A methionine flanked by glutamates sat at the heart of the site, on a helix of the target, a nucleotide modification associated domain-containing protein from Negativicutes. Against it lay a helical minibinder of 94 residues. Every structure and outcome here was computed, and nothing was measured in a laboratory.

Target sequence: MKTTTNTYRLPQTTTPEELEMNGIRILNFGDQVLLAGHCFSKGKDYWYGAAYTFTTKNHTCEGEVRLTAVSDKLFEDDGHAIEWAMKH

Starting binder: SMTKEERKKLREFYKVLLKDLEEIEKEGVSKEDLKKKMLEAVKEGAKIFSEKKREVFKRVAKKRVMRALEDNDSASEAIKALKAHIKTKIKSLQ

Folding the sequences together gives this model.
């Protein structure tokens, strides 16, 4: 499965456990795991949104998820990044 | 996912690491020495976790370190990026 961008070098396939250690904020949302990631650009903090979808019935923290959406836009807080991820 | 105890220990570990990075930033360091210090810090932080989670933490944290070094021309810029990430992580681990 290919995303439309790889701007933030997110793994295509991973687990919620790895995302929790990597991301600033994650949220379980139906069959998805939503992510706010952090980036530091020009001396300022920004956040991006991403959505992963479980690929199997194993919806535990060790279950496989596949990257299904990544924001092109950077947000000034993690809440907006999560909100973006919820919609995608 | 992390237990309450693991989150508390990790938050404290990052507070200490942040102070260490501030001192290193003032003194100056090569990118090579920064890499060595950060990879050793990753080994130390991993001790917070059980055997299974330890390997996940090492992998994730090592990638973060290498990315900061790769994306920044100087050790000073890499330190600023690492500090920024650590600060946001401390806040998220409350």
């Amino acid at each position: 499965m290919k995303t439309t961008t790889n701007t933030y070098r997110l793994p295509q396939t991973t687990t919620p456990e790895e995302l929790e250690m990597n991301g600033i904020r994650i949220l379980n949302f139906g069959d998805q795991v939503l992510l706010a990631g952090h980036c530091f650009s020009k001396g300022k903090d920004y956040w991006y949104g991403a959505a992963y979808t479980f690929t199997t019935k194993n919806h535990t923290c060790e279950g496989e998820v596949r990257l299904t959406a990544v924001s092109d836009k950077l947000f000034e807080d993690d809440g907006h990044a999560i909100e973006w991820a919820m919609k995608h | 996912s992390m237990t309450k105890e693991e989150r508390k220990k990790l938050r404290e570990f990052y507070k200490v690491l942040l102070k260490d990075l501030e001192e290193i930033e003032k003194e100056g360091v090569s990118k090579e020495d920064l890499k060595k210090k950060m990879l050793e810090a990753v080994k130390e932080g991993a001790k917070i976790f059980s055997e299974k989670k330890r390997e996940v933490f090492k992998r994730v944290a090592k990638k973060r370190v290498m990315r900061a070094l790769e994306d920044n021309d100087s050790a000073s810029e890499a330190i600023k990026a690492l500090k920024a990430h650590i600060k946001t992580k401390i806040k998220s681990l409350q």

That methionine, M21, nestled against binder F49, V56, F57 and V60. Around it, binder R7, K52, R59 and D71 formed salt bridges with target E20, E62, E18 and R9, respectively. Binder helix 4 met the target's strands, placing A84 on F40, T88 on H38 and K89 on I24. Each variant was made from the best design so far, called the reference, and compared with it.

## Variant 1: R7D and E70Y

With R7D in helix 1 and E70Y in helix 3, predicted affinity decreased sharply. Binder R7 had paired with target E20, while E70 only grazed target R9. The variant could not be placed reliably, so its contacts were unknown. An aspartate facing E20 would plausibly be repelled, though the tyrosine may have contributed.

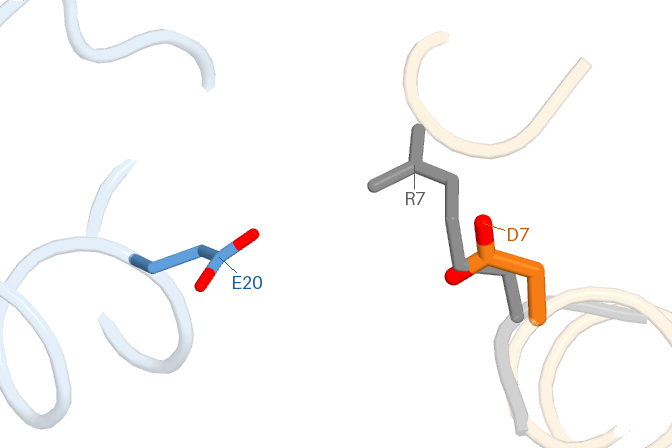
R7D beside target E20, with the variant laid onto the reference pose, the old side chain gray, the new one orange and the target's residues blue. These views use one predicted model apiece and draw its polar contacts as dashes; the text follows the consensus of the predictions, so the two can differ.

## Variant 2: V60D

V60D, in helix 3, made predicted binding weaker. The valine had rested against target E18, M21 and N22. Aspartate kept only N22, adding a hydrogen bond to it, and binder F57 lost M21. A carboxylate probably suited neither the nonpolar methionine nor the acidic E18.

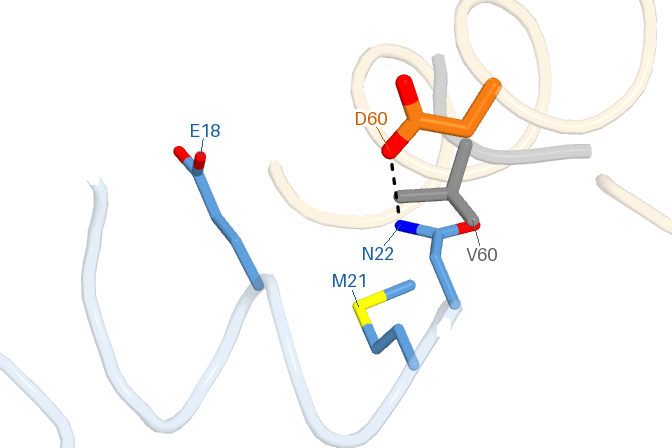
V60D with target E18, M21 and N22.

## Variant 3: S1N and A84Q

Combining S1N at the N-terminus with A84Q in helix 4 gave what was expected to be a weaker binder. N1 settled against target E20, which serine had only brushed, but Q84 lost alanine's contact with target F40 and found no stable partner. The binder also shifted. Glutamine may have fitted poorly against the ring, although neither substitution was tested alone.

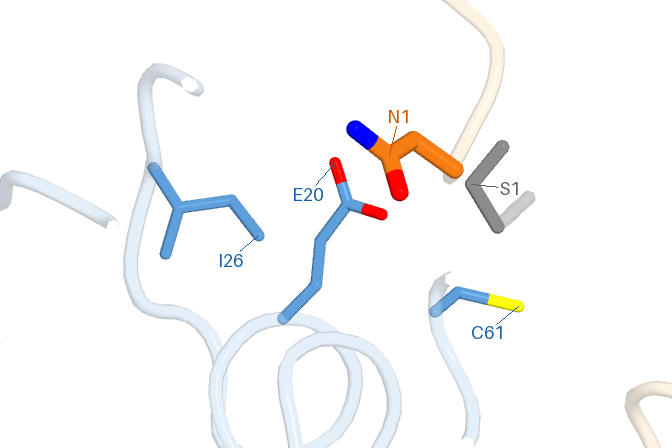
S1N with target E20, I26 and C61.

## Variant 4: K52R and T88V

K52R in helix 3 and T88V in helix 4 together increased predicted affinity. R52 kept lysine's salt bridge to target E62 and also reached E17, as a broad guanidinium group can. T88 had lain against target H38, whereas V88, with a methyl replacing the hydroxyl, also met I24 and W47, suggesting a better match to this largely nonpolar patch. Either could have driven the gain, and both entered the reference.

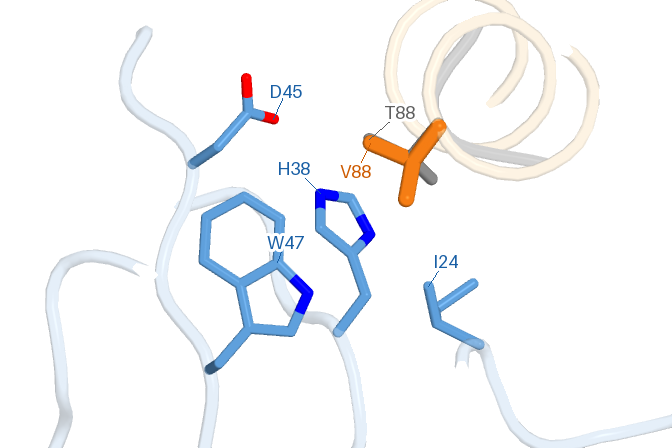
T88V with target I24, H38, D45 and W47.

## Variant 5: R59K

Predicted affinity was essentially unchanged by R59K in helix 3. Lysine preserved the salt bridge to target E18 and lay against that side chain, so either positive residue seemed adequate. The reference kept R59.

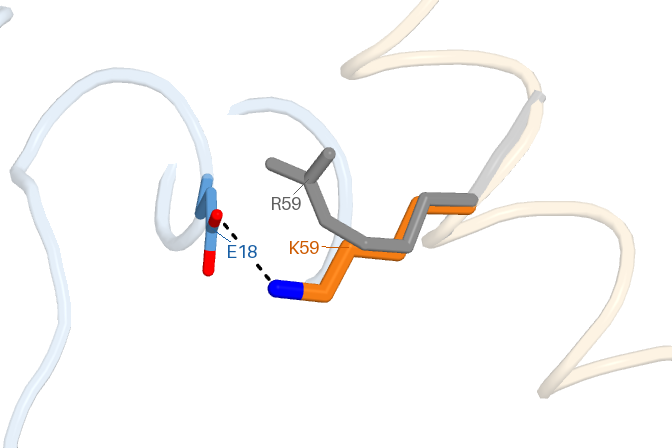
R59K with target E18.

## Variant 6: R67V and K80L

R67V in helix 3 and K80L in helix 4 left predicted binding about the same. Valine still touched target R9 but removed the positive charge beside it, and binder E70 gained a salt bridge to R9. L80, like the lysine, hardly reached target F40. The seemingly better electrostatics brought no net benefit, and neither substitution was kept.

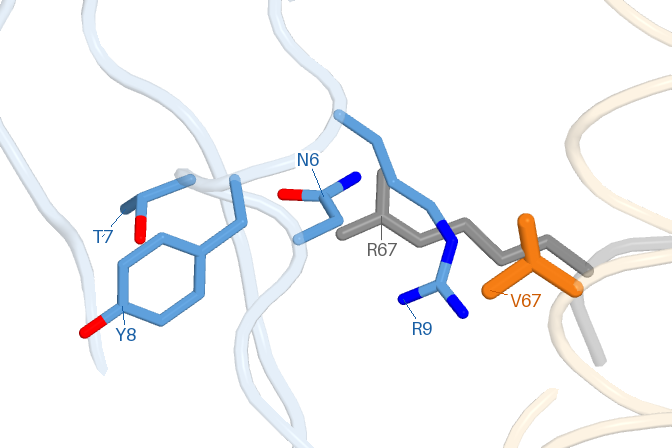
R67V with target N6, T7, Y8 and R9.

## Variant 7: A84R

On its own, A84R in helix 4 made predicted binding much weaker. Arginine lay against target F40 as alanine had, so the contacts did not explain the loss. One inference, consistent with the earlier glutamine, was that this spot suited a small nonpolar side chain.

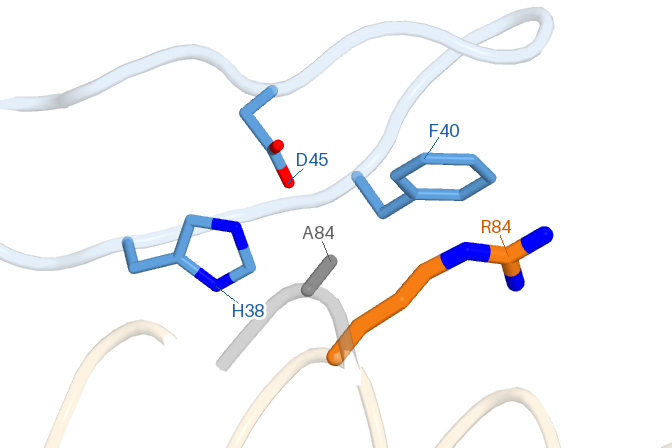
A84R with target H38, F40 and D45.

## Variant 8: A84L and K89W

Predicted affinity decreased when helix 4 carried A84L and K89W. Leucine retained target F40 and reached T7. Tryptophan gave up lysine's contact with target I24 to lie on N22 and G23, and its hydrogen bond went to the backbone of N22 instead of G23. The binder moved, separating its V56 from target E18 and M21, and its V88 from W47. The added bulk may have levered it off those surfaces.

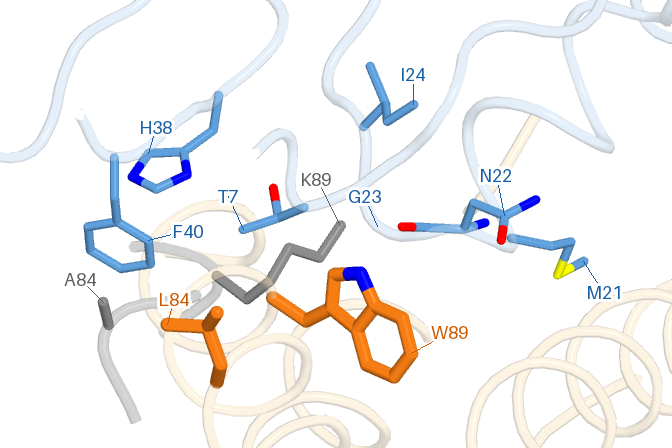
K89W and A84L with target residues including T7, N22, G23, I24 and F40.

## Variant 9: K53L and H85Y

The variant with K53L in helix 3 and H85Y in helix 4 was expected to be a stronger binder. Both original residues had made only glancing contact. L53 now leaned on target E17, while Y85 met I24 and hydrogen-bonded to the backbone of N22, perhaps because tyrosine reaches farther than histidine. Binder M2 also gained target M21. The pair was carried forward, with their separate contributions unresolved.

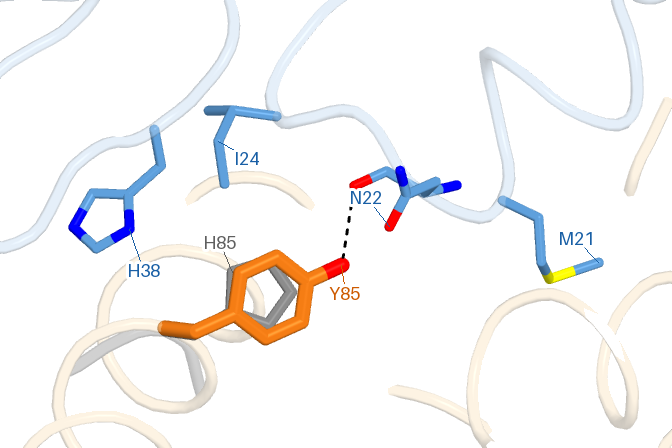
H85Y with target M21, N22, I24 and H38.

## Variant 10: R67Y

Predicted binding was stronger with R67Y alone, in helix 3. Tyrosine lay against target R9 without arginine's like charge, and binder E70 formed a salt bridge to R9. Farther away, binder L10 reached target M21 and the backbone of M2 bonded to E20, although binder F49 lost M21 and Y85 lost I24.

The valine variant had also removed the charge and gained the E70 bridge, without benefit. The ring itself therefore probably mattered, since aromatic faces pair well with arginine. Y67 joined the reference.

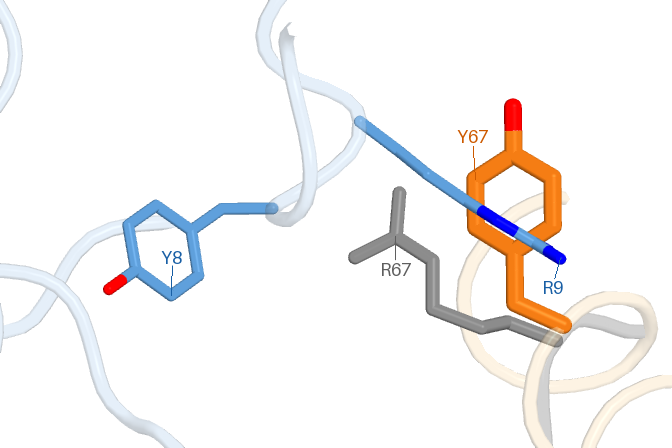
R67Y with target Y8 and R9.

## Variant 11: L53K and Y85H

L53K and Y85H, restoring the starting residues in helices 3 and 4, greatly decreased predicted affinity. In this reference L53 only skimmed target E17 and M21, and the lysine actually made closer contact with M21. Y85, however, had bonded to the target's N22 backbone and rested on H38, whereas histidine scarcely reached H38. Binder K89 also lost its bonds to the E20 and M21 backbone. The contacts pointed toward position 85, without isolating it.

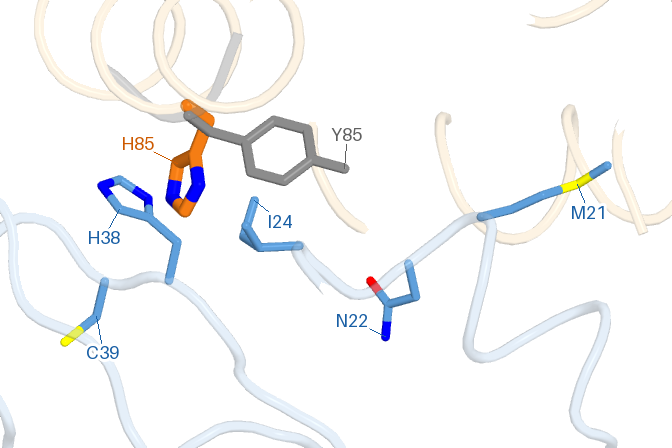
Y85H with target M21, N22, I24, H38 and C39.

## Variant 12: D71R and V88M

D71R in helix 3 and V88M in helix 4 led to far weaker predicted binding. The charge reversal broke the salt bridge to target R9, leaving R71 against T7. Methionine kept target I24 and H38 but lost W47, and the bridge from binder R7 to target E20 also disappeared. Both the lost charge pairing and a poorer fit at position 88 were plausible causes.

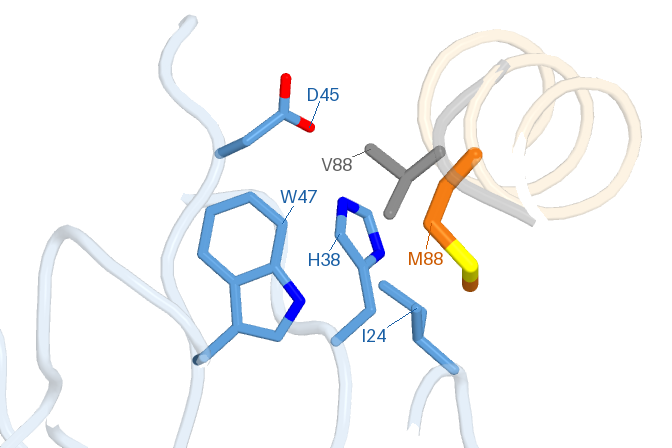
V88M with target I24, H38, D45 and W47.

## Variant 13: A84S and Y85R

A large decrease in predicted affinity followed A84S and Y85R in helix 4. Serine stayed on target F40 and added hydrogen bonds to H38 and D45. Arginine bonded to the backbone of target N22 and H38, but lacked tyrosine's packing against H38. The new polar contacts may not have repaid the cost of stripping water from these groups, and binder M2 and K89 lost their bonds to target E20.

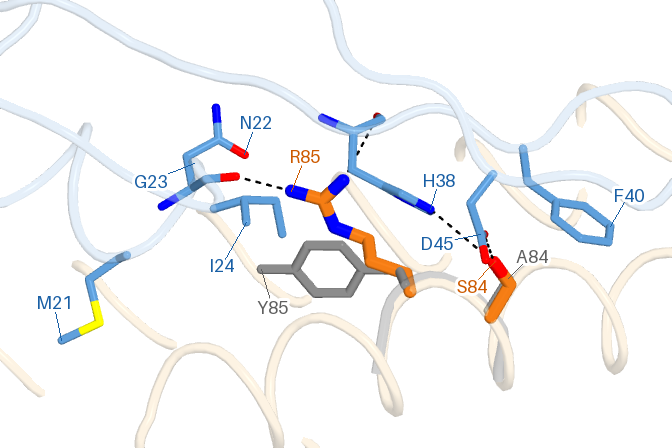
Y85R and A84S with target residues including N22, H38, F40 and D45.

## Variant 14: Y67S and Y85F

With Y67S in helix 3 and Y85F in helix 4, the design was expected to be a much weaker binder. Serine still touched target R9 and hydrogen-bonded to it, but offered no aromatic face. Phenylalanine, lacking the hydroxyl, lost the bond to the target's N22 backbone and lay on I24 instead of H38. The missing ring at 67, the missing hydroxyl at 85, or both could have been responsible.

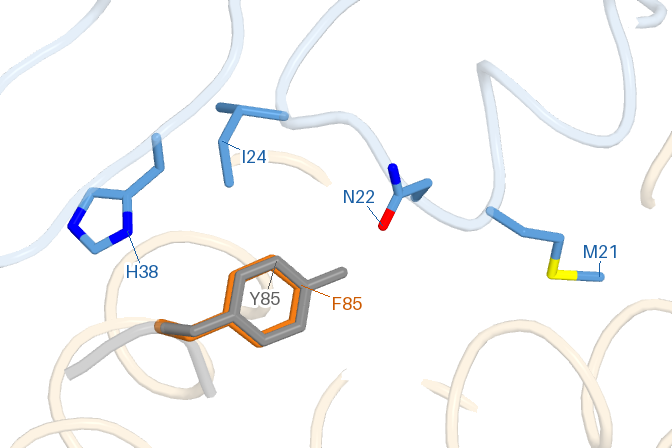
Y85F with target M21, N22, I24 and H38.

## Variant 15: V56W and V88N

Predicted binding was far weaker after V56W in helix 3 and V88N in helix 4. V56 had fitted against target E17, E18 and M21, and V88 against I24, H38 and W47. No trustworthy arrangement emerged for the variant, so excess bulk at 56 and misplaced polarity at 88 remained conjectures.

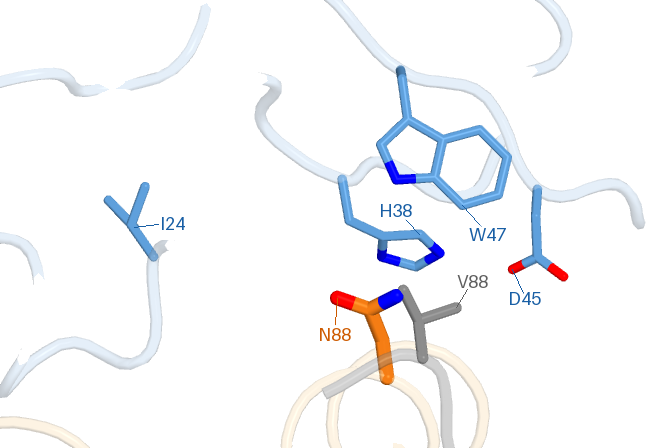
V88N with target I24, H38, D45 and W47.

## Variant 16: V56W and D71P

Pairing V56W with D71P, both in helix 3, decreased predicted affinity steeply. Tryptophan retained valine's partners and added target T15, but binder R59 lost its salt bridge to E18, and R64 its hydrogen bond to N22. Proline gave up the bridge to target R9 and made no lasting contact. It may also have distorted the helix, so the tryptophan could not be blamed alone.

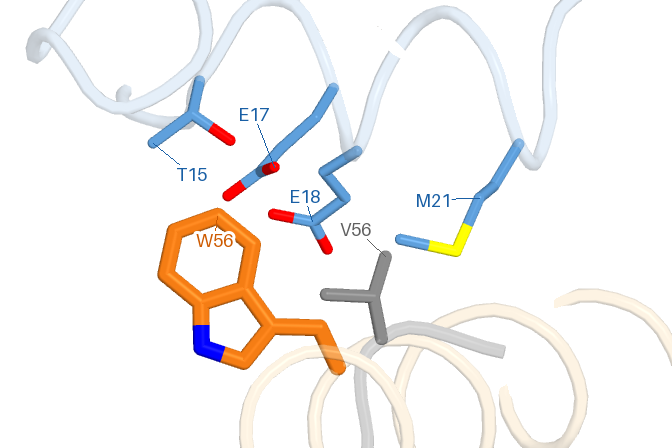
V56W with target T15, E17, E18 and M21.

## Variant 17: M2L and Y85N

M2L in the N-terminal loop and Y85N in helix 4 made predicted binding much weaker. Leucine kept target M21 but lost methionine's packing and backbone hydrogen bond with E20. Asparagine bonded to target H38 instead of the N22 backbone, which it was perhaps too short to reach. Binder K89 also let go of the target backbone at M21 and G23.

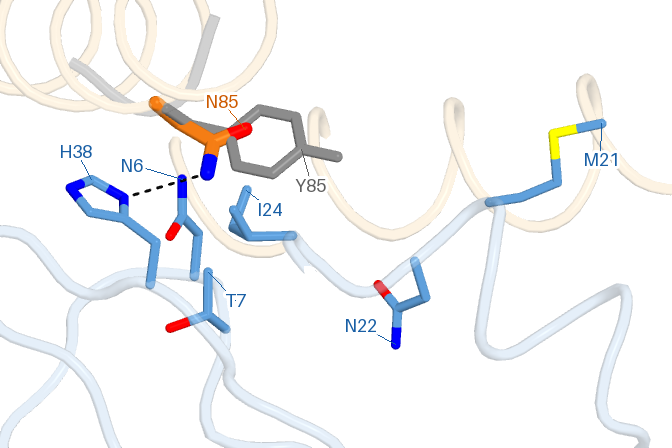
Y85N with target residues including M21, N22, I24 and H38.

## The best design and what the target favored

The best design was variant 10, carrying K52R, K53L, R67Y, H85Y and T88V. Its interface was modelled with confidence, and its predicted binding was far stronger than that of the starting binder.

Final binder: SMTKEERKKLREFYKVLLKDLEEIEKEGVSKEDLKKKMLEAVKEGAKIFSERLREVFKRVAKKRVMYALEDNDSASEAIKALKAYIKVKIKSLQ

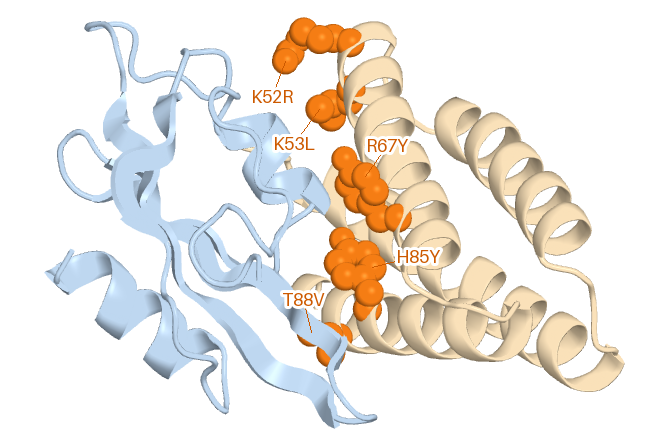
The whole final complex, with the target pale blue, the binder pale orange and the side chains that differ from the start as orange spheres.

The predictions favored nonpolar cover for target M21, supplied by binder M2, L10, V56, F57 and V60, with complementary charges around it. R7 faced target E20, R52 bridged E17 and E62, and either arginine or lysine at 59 served E18. Target R9 was best met by tyrosine at 67, supported by acidic E70 and D71.

Along helix 4, they favored a small alanine at 84 against target F40, a tyrosine at 85 spanning H38 and the N22 backbone, and a compact valine at 88 against I24, H38 and W47, with K89 bonding to the target backbone around M21.

The clearest things to avoid, each tested alone, were aspartate at 60 and arginine at 84. Paired substitutions also argued, less directly, against reversing the charges at 7 and 71, placing proline at 71 or tryptophan at 56 or 89, and replacing Y85 or V88. Where a polar side chain displaced a well-fitted nonpolar or aromatic one, extra hydrogen bonds did not bring higher predicted affinity.